Biochemist: The target is a DUF2141 domain-containing protein from Sphingomonadales.

Its sequence is MNRALLPLLLLPLLGSAPAPDPARLEIALAGLRSTNGDVRLCIWHSPKRFPDGKCEGEGQQIIVRAAAQVAVSVPLAPGDYAVSLLHDENGNGKLDKNLLGIPKEGVGFSQNPKLAFGPPSYAATRFDVTGDTVETIKLKYFL

The starting minibinder is MKKKKEKELKEFLELEEILLRMVKKGLKEAYEMAKEGDEDAFERFLKWAEKRIKRLIKIYKKIQ

Folding the sequences together gives this model.
């Protein structure tokens, strides 16, 4: 009876640890000037095209109805993120601007950077998610 | 034709007033940001303002 001995070539160190549960990010909005239309959020994973580019491919888009109190909860892997949002009051799916390029609708960004003159950098808006995290984002209206 | 020009000039003056208000606020904000360690704040403000002024000049030239 032939019994081949197992080769000793592979001692797999394990990689069988359970995947950690995703963290939860709660995004709470403050300072909406009306309950008209929608709030459109993008959760960015990278600075690429932030914040004016398309959310798709570079982040996770969330659309919610504008209301007196708005909060969303999103499961996320631990990591580096930034949130941008717009209060799309007329429901056309984009940030409306006047002829000078000044937003006519509300915008907001994680970390609530100063927004006196143009969009913030990714660096000014980024935050780490390592466990359950709450970000309160204040709306800014320039007009 | 004269009525159309008056409407365009009124719209221009409204844009001018908005821009002046934002430039005034932006100068103050850029100063505060620089004090807080944002060394590029004034340069970013000046570039932003220049771009809007160029747009405003273009709008004015269309009315002429």
């Amino acid at each position: 009876m032939n019994r081949a001995l197992l080769p000793l070539l592979l001692l797999p160190l394990l990689g069988s640890a359970p995947a950690p549960d995703p963290a939860r990010l709660e995004i709470a909005l403050a300072g909406l000037r009306s309950t008209n239309g929608d709030v459109r959020l993008c959760i960015w994973h990278s600075p690429k095209r932030f914040p004016d580019g398309k959310c798709e491919g570079e982040g996770q888009q969330i659309i919610v109805r504008a209301a007196a109190q708005v909060a969303v909860s999103v499961p996320l892997a631990p990591g580096d993120y930034a949130v941008s949002l717009l209060h799309d009051e007329n429901g056309n799916g984009k940030l409306d601007k006047n002829l000078l390029g000044i937003p006519k609708e509300g915008v907001g960004f994680s970390q609530n950077p100063k927004l006196a003159f143009g969009p913030p950098s990714y660096a000014a808006t980024r935050f780490d998610v390592t466990g359950d995290t709450v970000e309160t984002i204040k709306l800014k209206y320039f007009l | 034709m004269k009525k159309k020009k008056e409407k365009e000039l009124k719209e221009f003056l409204e844009l001018e007033e908005i821009l002046l208000r934002m430039v005034k606020k932006g100068l103050k904000e850029a100063y505060e940001m620089a004090k807080e360690g944002d060394e590029d704040a004034f340069e970013r403000f000046l570039k932003w303002a220049e771009k809007r002024i160029k747009r405003l000049i273009k709008i004015y030239k269309k009315i002429q």

Structural biologist: All structures and binding outcomes here are predictions, with no measurements behind them.

Biochemist: What happens with methionine in place of the binder's Gly26, leucine in place of Trp48 and tryptophan in place of Ile59?

Structural biologist: Gly26 grazes target Ala116 and Phe117, Trp48 rests on target Phe117, and Ile59 on target Leu99. A large loss is predicted. No reliable complex emerges, so the cause is unclear.

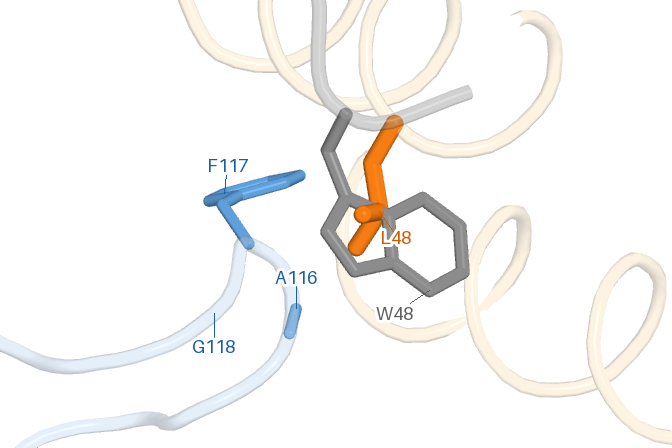
Leucine (new, orange) in place of Trp48 (old, gray), with target Ala116, Phe117 and Gly118 (blue). Each close-up shows one of several predicted models, with close polar atoms joined by dashes; the discussion ignores those that don't recur across predictions.

Biochemist: And threonine in place of Leu15, valine in place of Arg21 and isoleucine in place of Ala30?

Structural biologist: Leu15 covers target Asn98, Leu99 and Leu100, Arg21 brushes target Leu143, and Ala30 meets target Phe117. This is computed to be very unfavorable, with no dependable placement. Threonine may cover the leucines poorly, but its effect isn't isolated.

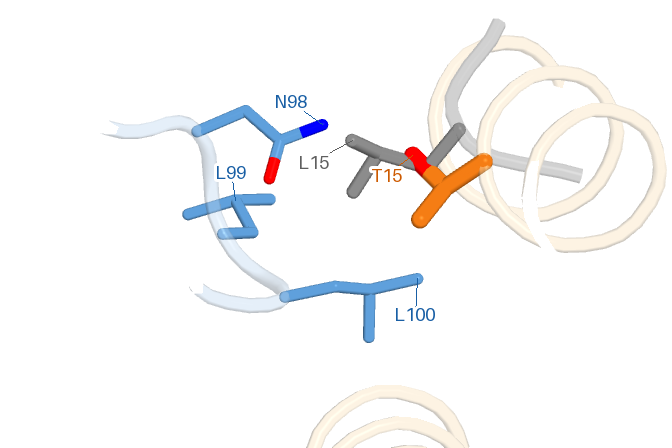
Threonine in place of Leu15, with target Asn98, Leu99 and Leu100.

Biochemist: What about phenylalanine in place of Glu29 and leucine in place of Arg44?

Structural biologist: Glu29 lies against target Lys114 and Ala116, while Arg44 skims target Phe117. The pair is predicted to impair binding. Both new residues reach Phe117, perhaps displacing binder Ala30 and Met33, which lose it.

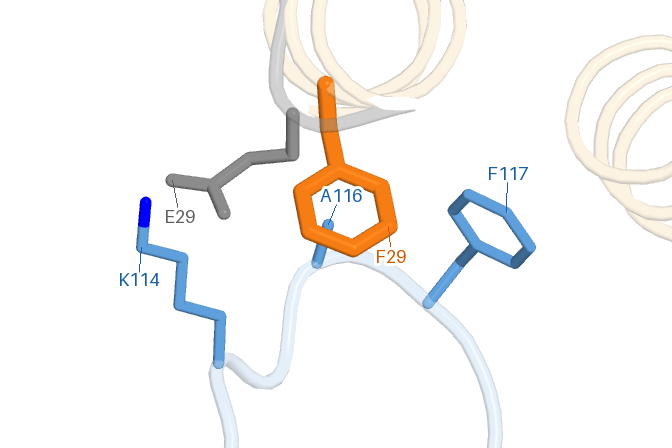
Phenylalanine in place of Glu29, with target Lys114, Ala116 and Phe117.

Biochemist: Alanine in place of Leu56?

Structural biologist: Leu56 sits against target Leu100. The substitution is predicted to be deleterious. Alanine scarcely reaches that leucine, probably sacrificing hydrophobic burial.

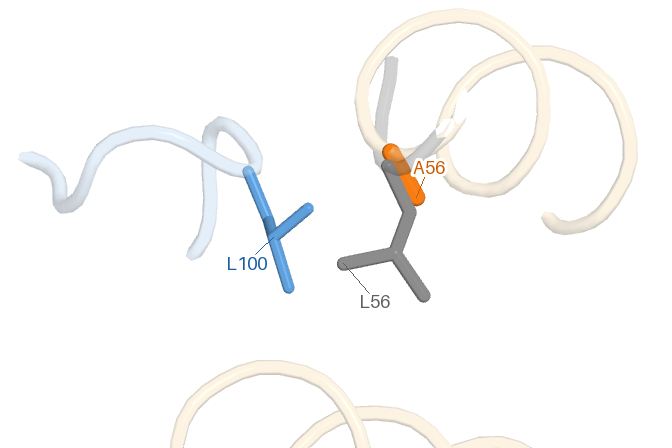
Alanine in place of Leu56, with target Leu100.

Biochemist: How about glutamine in place of Met22, methionine in place of Leu46 and lysine in place of Arg52?

Structural biologist: Met22 contacts target Ile102 and Phe142, Leu46 has no lasting target contact, and Arg52 hydrogen-bonds to the target's Leu100 backbone. The set is predicted to be neutral and isn't kept. Lysine preserves the bond and Gln22 makes only glancing contacts, suggesting that methionine's packing is dispensable.

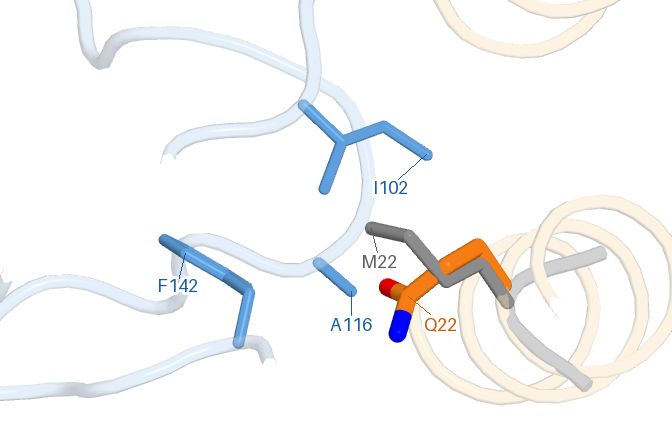
Glutamine in place of Met22, with target Ile102, Ala116 and Phe142.

Biochemist: Phenylalanine in place of Met22, with tryptophan in place of Glu29?

Structural biologist: Met22 again starts on target Ile102 and Phe142, and Glu29 on target Lys114 and Ala116. This design is inferior by the score. Phe22 adds target Leu143, and Trp29 trades Lys114 for target Phe117. Binder Ala30 and Met33 again lose Phe117, so a ring at position 29 may compete with them.

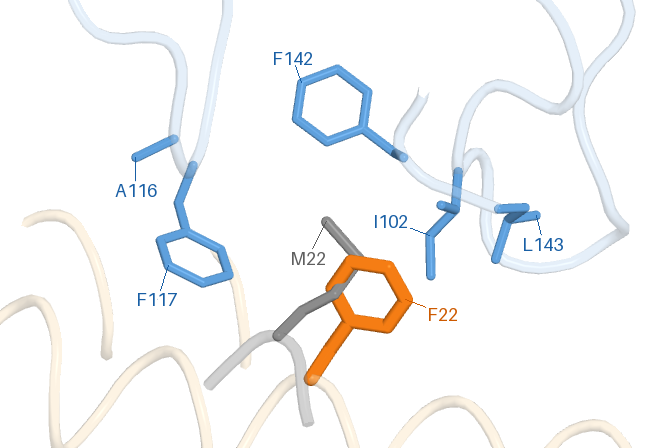
Phenylalanine in place of Met22, with target Ile102, Phe142 and Leu143.

Biochemist: And glutamine in place of Glu29, with isoleucine in place of Leu56?

Structural biologist: Glu29 touches target Lys114 and Ala116, and Leu56 target Leu100. The result is a predicted loss. Ile56 keeps its contact, but Gln29 leaves Lys114, binder Leu19 leaves Leu100, and binder Met33 leaves target Phe117. Even conservative substitutions seem able to loosen nearby packing.

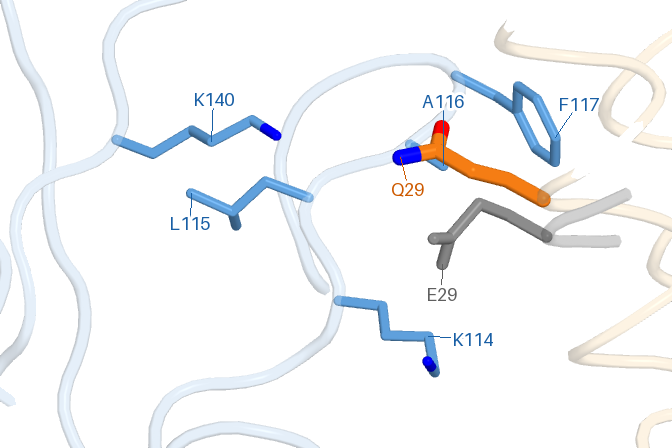
Glutamine in place of Glu29, with target Lys114, Ala116 and Phe117.

Biochemist: What of methionine in place of Ile18, glutamine in place of Glu36 and histidine in place of Arg52?

Structural biologist: Ile18 meets target Leu143, Glu36 forms a salt bridge with target Lys114, and Arg52 bonds to the target's Leu100 backbone. The combination is predicted to impair binding severely. Its placement is uncertain, possibly because two polar anchors change together.

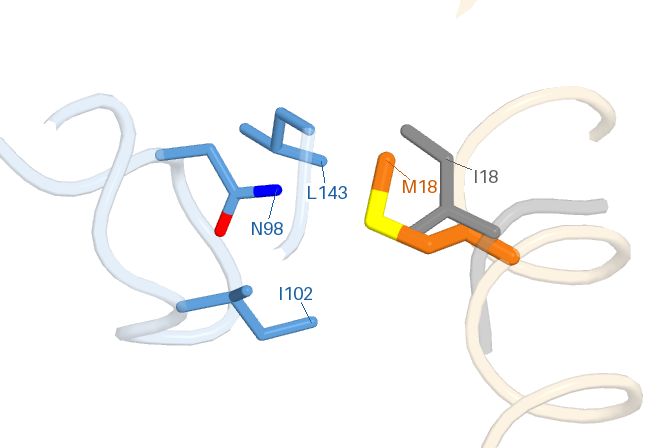
Methionine in place of Ile18, with target Asn98, Ile102 and Leu143.

Biochemist: Leucine in place of Phe45, asparagine in place of Arg52 and phenylalanine in place of Leu56?

Structural biologist: Phe45 leans on target Phe117, and the other two engage target Leu100. This is far inferior by the score. Asparagine may be too short for arginine's hydrogen bond, but there is no trustworthy complex to check.

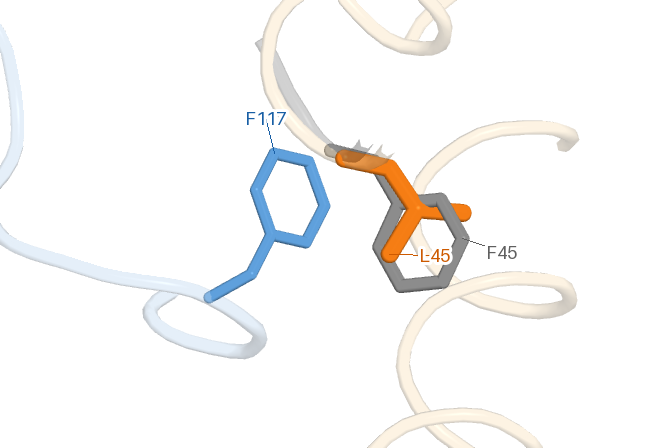
Leucine in place of Phe45, overlaid on the earlier pose, with target Phe117.

Biochemist: Glutamate in place of Lys3 and arginine in place of Met22?

Structural biologist: Lys3 has no stable target partner, while Met22 touches target Ile102 and Phe142. The pair is predicted to improve binding, giving the best design so far. Arg22 keeps Phe142, and binder Glu29 gains a hydrogen bond to the target's Ala116 backbone. That may outweigh arginine's nearness to the target's positive Lys140, though neither substitution can be credited alone.

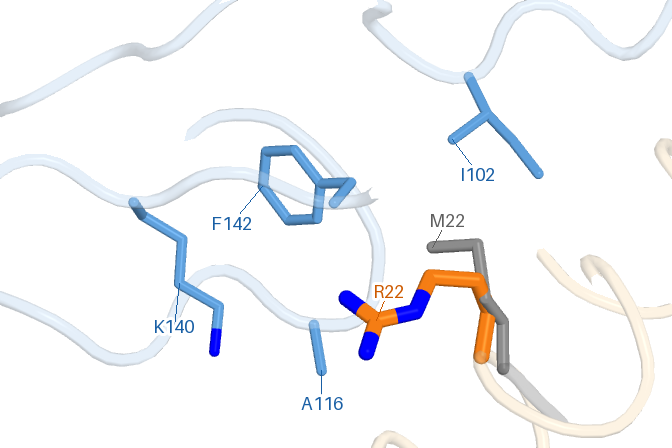
Arginine in place of Met22, with target Ile102, Ala116, Lys140 and Phe142.

Biochemist: From there, leucine in place of both Glu29 and Glu36, and glutamate in place of Arg55?

Structural biologist: Glu29 and Arg55 bond to the target backbone at Ala116 and Leu100 respectively, and Glu36 pairs with target Lys114. The predicted loss is large, with no convincing complex. The new side chains are poorly suited to those polar links, which may explain it.

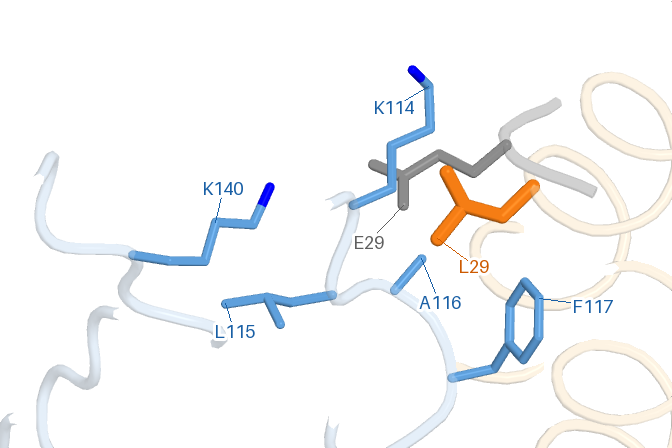
Leucine in place of Glu29, overlaid on the earlier pose, with target Lys114, Ala116 and Lys140.

Biochemist: Glycine in place of Ala30, lysine in place of Glu36 and phenylalanine in place of Arg52?

Structural biologist: Their respective target partners are Phe117, Lys114 and the Leu100 backbone. The design is computed to be highly unfavorable and can't be placed reliably. Plausibly, lysine repels Lys114, phenylalanine forfeits the hydrogen bond, and glycine weakens the helix.

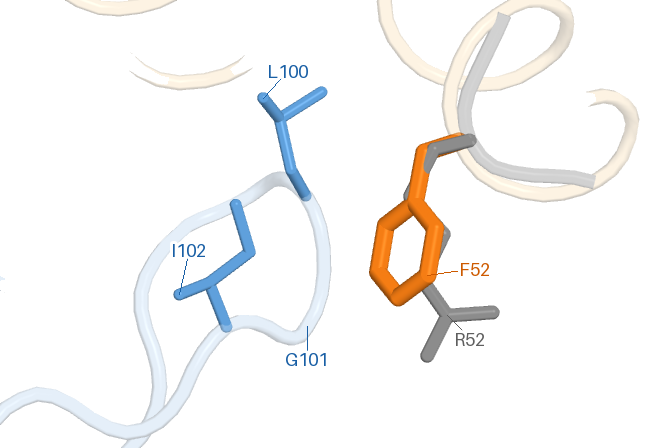
Phenylalanine in place of Arg52, with target Leu100, Gly101 and Ile102.

Biochemist: What about histidine in place of Arg55 and tyrosine in place of Leu56?

Structural biologist: Both originals press against target Leu100, and Arg55 also bonds to its backbone. The change is predicted to be deleterious. Histidine keeps contact without the bond, tyrosine only grazes Leu100, and binder Leu19 loses it, suggesting a poorer fit around that leucine.

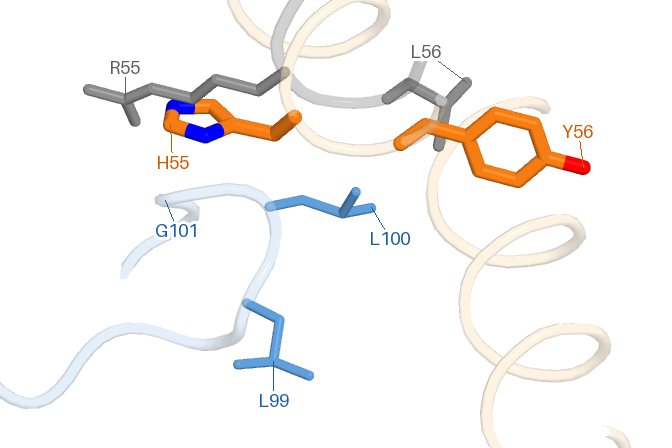
Histidine in place of Arg55 and tyrosine in place of Leu56, with target Leu99, Leu100 and Gly101.

Biochemist: Serine in place of Lys2, alanine in place of Val23 and valine in place of Ile59?

Structural biologist: Only Ile59 consistently touches the target, at Leu99. This brings a predicted gain, and all three carry forward. Valine retains Leu99, while binder Leu19 loses target Leu100, so the contacts don't explain the result.

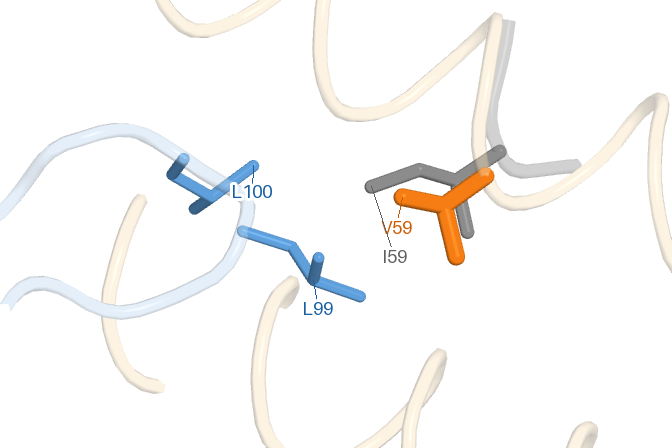
Valine in place of Ile59, with target Leu99 and Leu100.

Biochemist: Glutamine in place of Phe45?

Structural biologist: Phe45 rests against target Phe117. The substitution is computed to be favorable and joins the best design so far. Gln45 nestles against target Leu115 and Ala116 and hydrogen-bonds to the target backbone from Ala116 through Pro119. Binder Arg22 also gains Ala116 and Phe117. An amide both donates and accepts hydrogen bonds, which probably suits this loop better than a ring does.

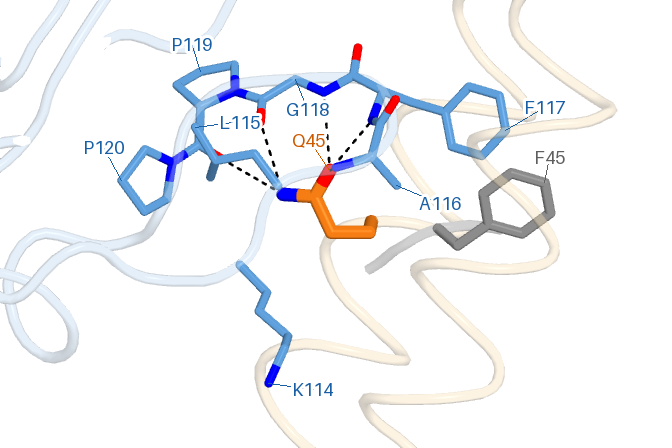
Glutamine in place of Phe45, the old binder overlaid on the new pose, with target Lys114 through Pro120.

Biochemist: And glutamine in place of Glu36?

Structural biologist: Glu36 still makes its salt bridge with target Lys114. This single substitution is predicted to impair binding greatly. Gln36 holds no lasting target contact, the binder shifts, and its Arg22 loses target Ala116 and Phe117. Since the two side chains are similar in size, the charge probably anchors the pose.

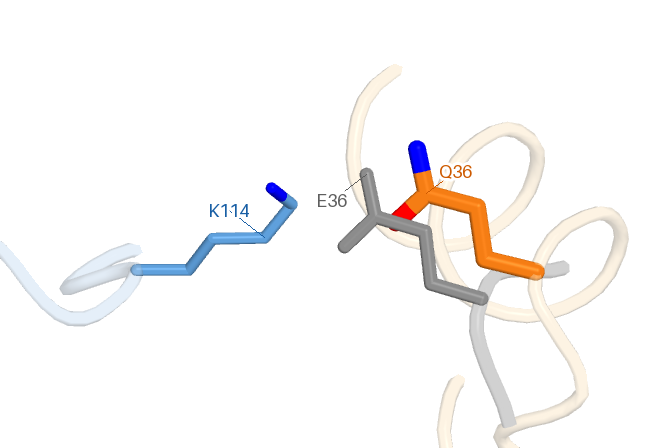
Glutamine in place of Glu36, with target Lys114.

Biochemist: Aspartate in place of Glu36, with lysine in place of Arg52?

Structural biologist: Glu36 pairs with target Lys114, and Arg52 now bonds to the target backbone at Leu100, Gly101 and Phe117. A large loss is predicted. Aspartate keeps the salt bridge, but lysine bonds only to Phe117. Lysine seems tolerated in the earlier setting, where it matches arginine's bond, but may be unable to span both loops here. Aspartate's shorter reach could also contribute.

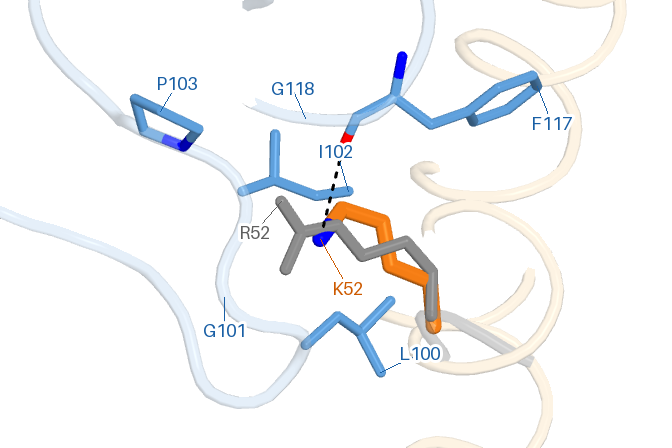
Lysine in place of Arg52, with target Leu100, Gly101, Ile102 and Phe117.

Biochemist: Glycine in place of Ala23, alanine in place of Gly26 and aspartate in place of Arg52?

Structural biologist: Ala23 now contacts target Phe117, Gly26 brushes it, and Arg52 links the two target loops. The set is predicted to be strongly deleterious, leaving the binding mode unresolved. A short, negative aspartate probably cannot replace arginine's hydrogen-bond donors, though the other substitutions may matter too.

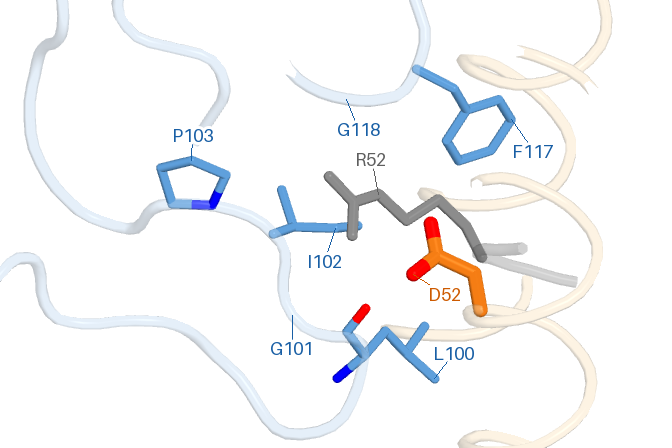
Aspartate in place of Arg52, with target Leu100, Gly101, Ile102 and Phe117.

Biochemist: Which design is best overall?

Structural biologist: The one carrying Ser2, Glu3, Arg22, Ala23, Gln45 and Val59. It is far superior to the start by the score, with a confidently modelled interface.

Its sequence is MSEKKEKELKEFLELEEILLRRAKKGLKEAYEMAKEGDEDAFERQLKWAEKRIKRLIKVYKKIQ

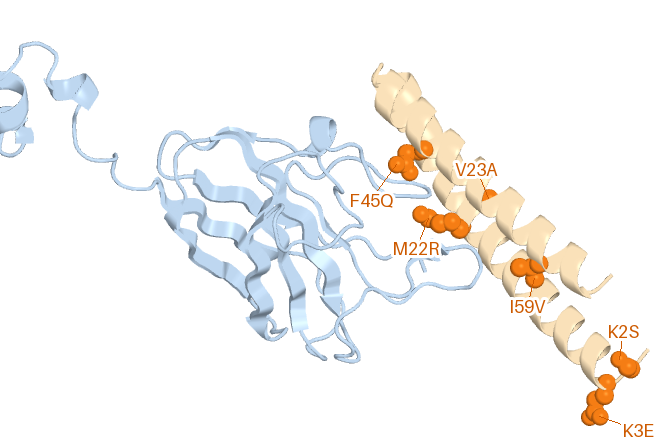
The final complex, with the target pale blue, the binder pale orange and the substituted side chains as orange spheres.

Biochemist: So what does this target want from a binder?

Structural biologist: The predictions favor hydrophobic cover for its loop side chains and hydrogen bonds to their backbone. Binder Leu15, Leu19 and Leu56 surround target Leu100, while binder Ala23, Leu27, Trp48 and Ala49 surround target Phe117. The binder's favored polar anchors are glutamate at 36 for target Lys114, glutamine at 45 for the target backbone from Ala116 to Pro119, and arginine at 52 to join both loops.

The predictions disfavor neutralizing position 36 or shrinking 56 to alanine. With less certainty, since the substitutions come in groups, they also argue against aromatic rings at 29 or 56 and against replacing Arg52 once it spans the loops.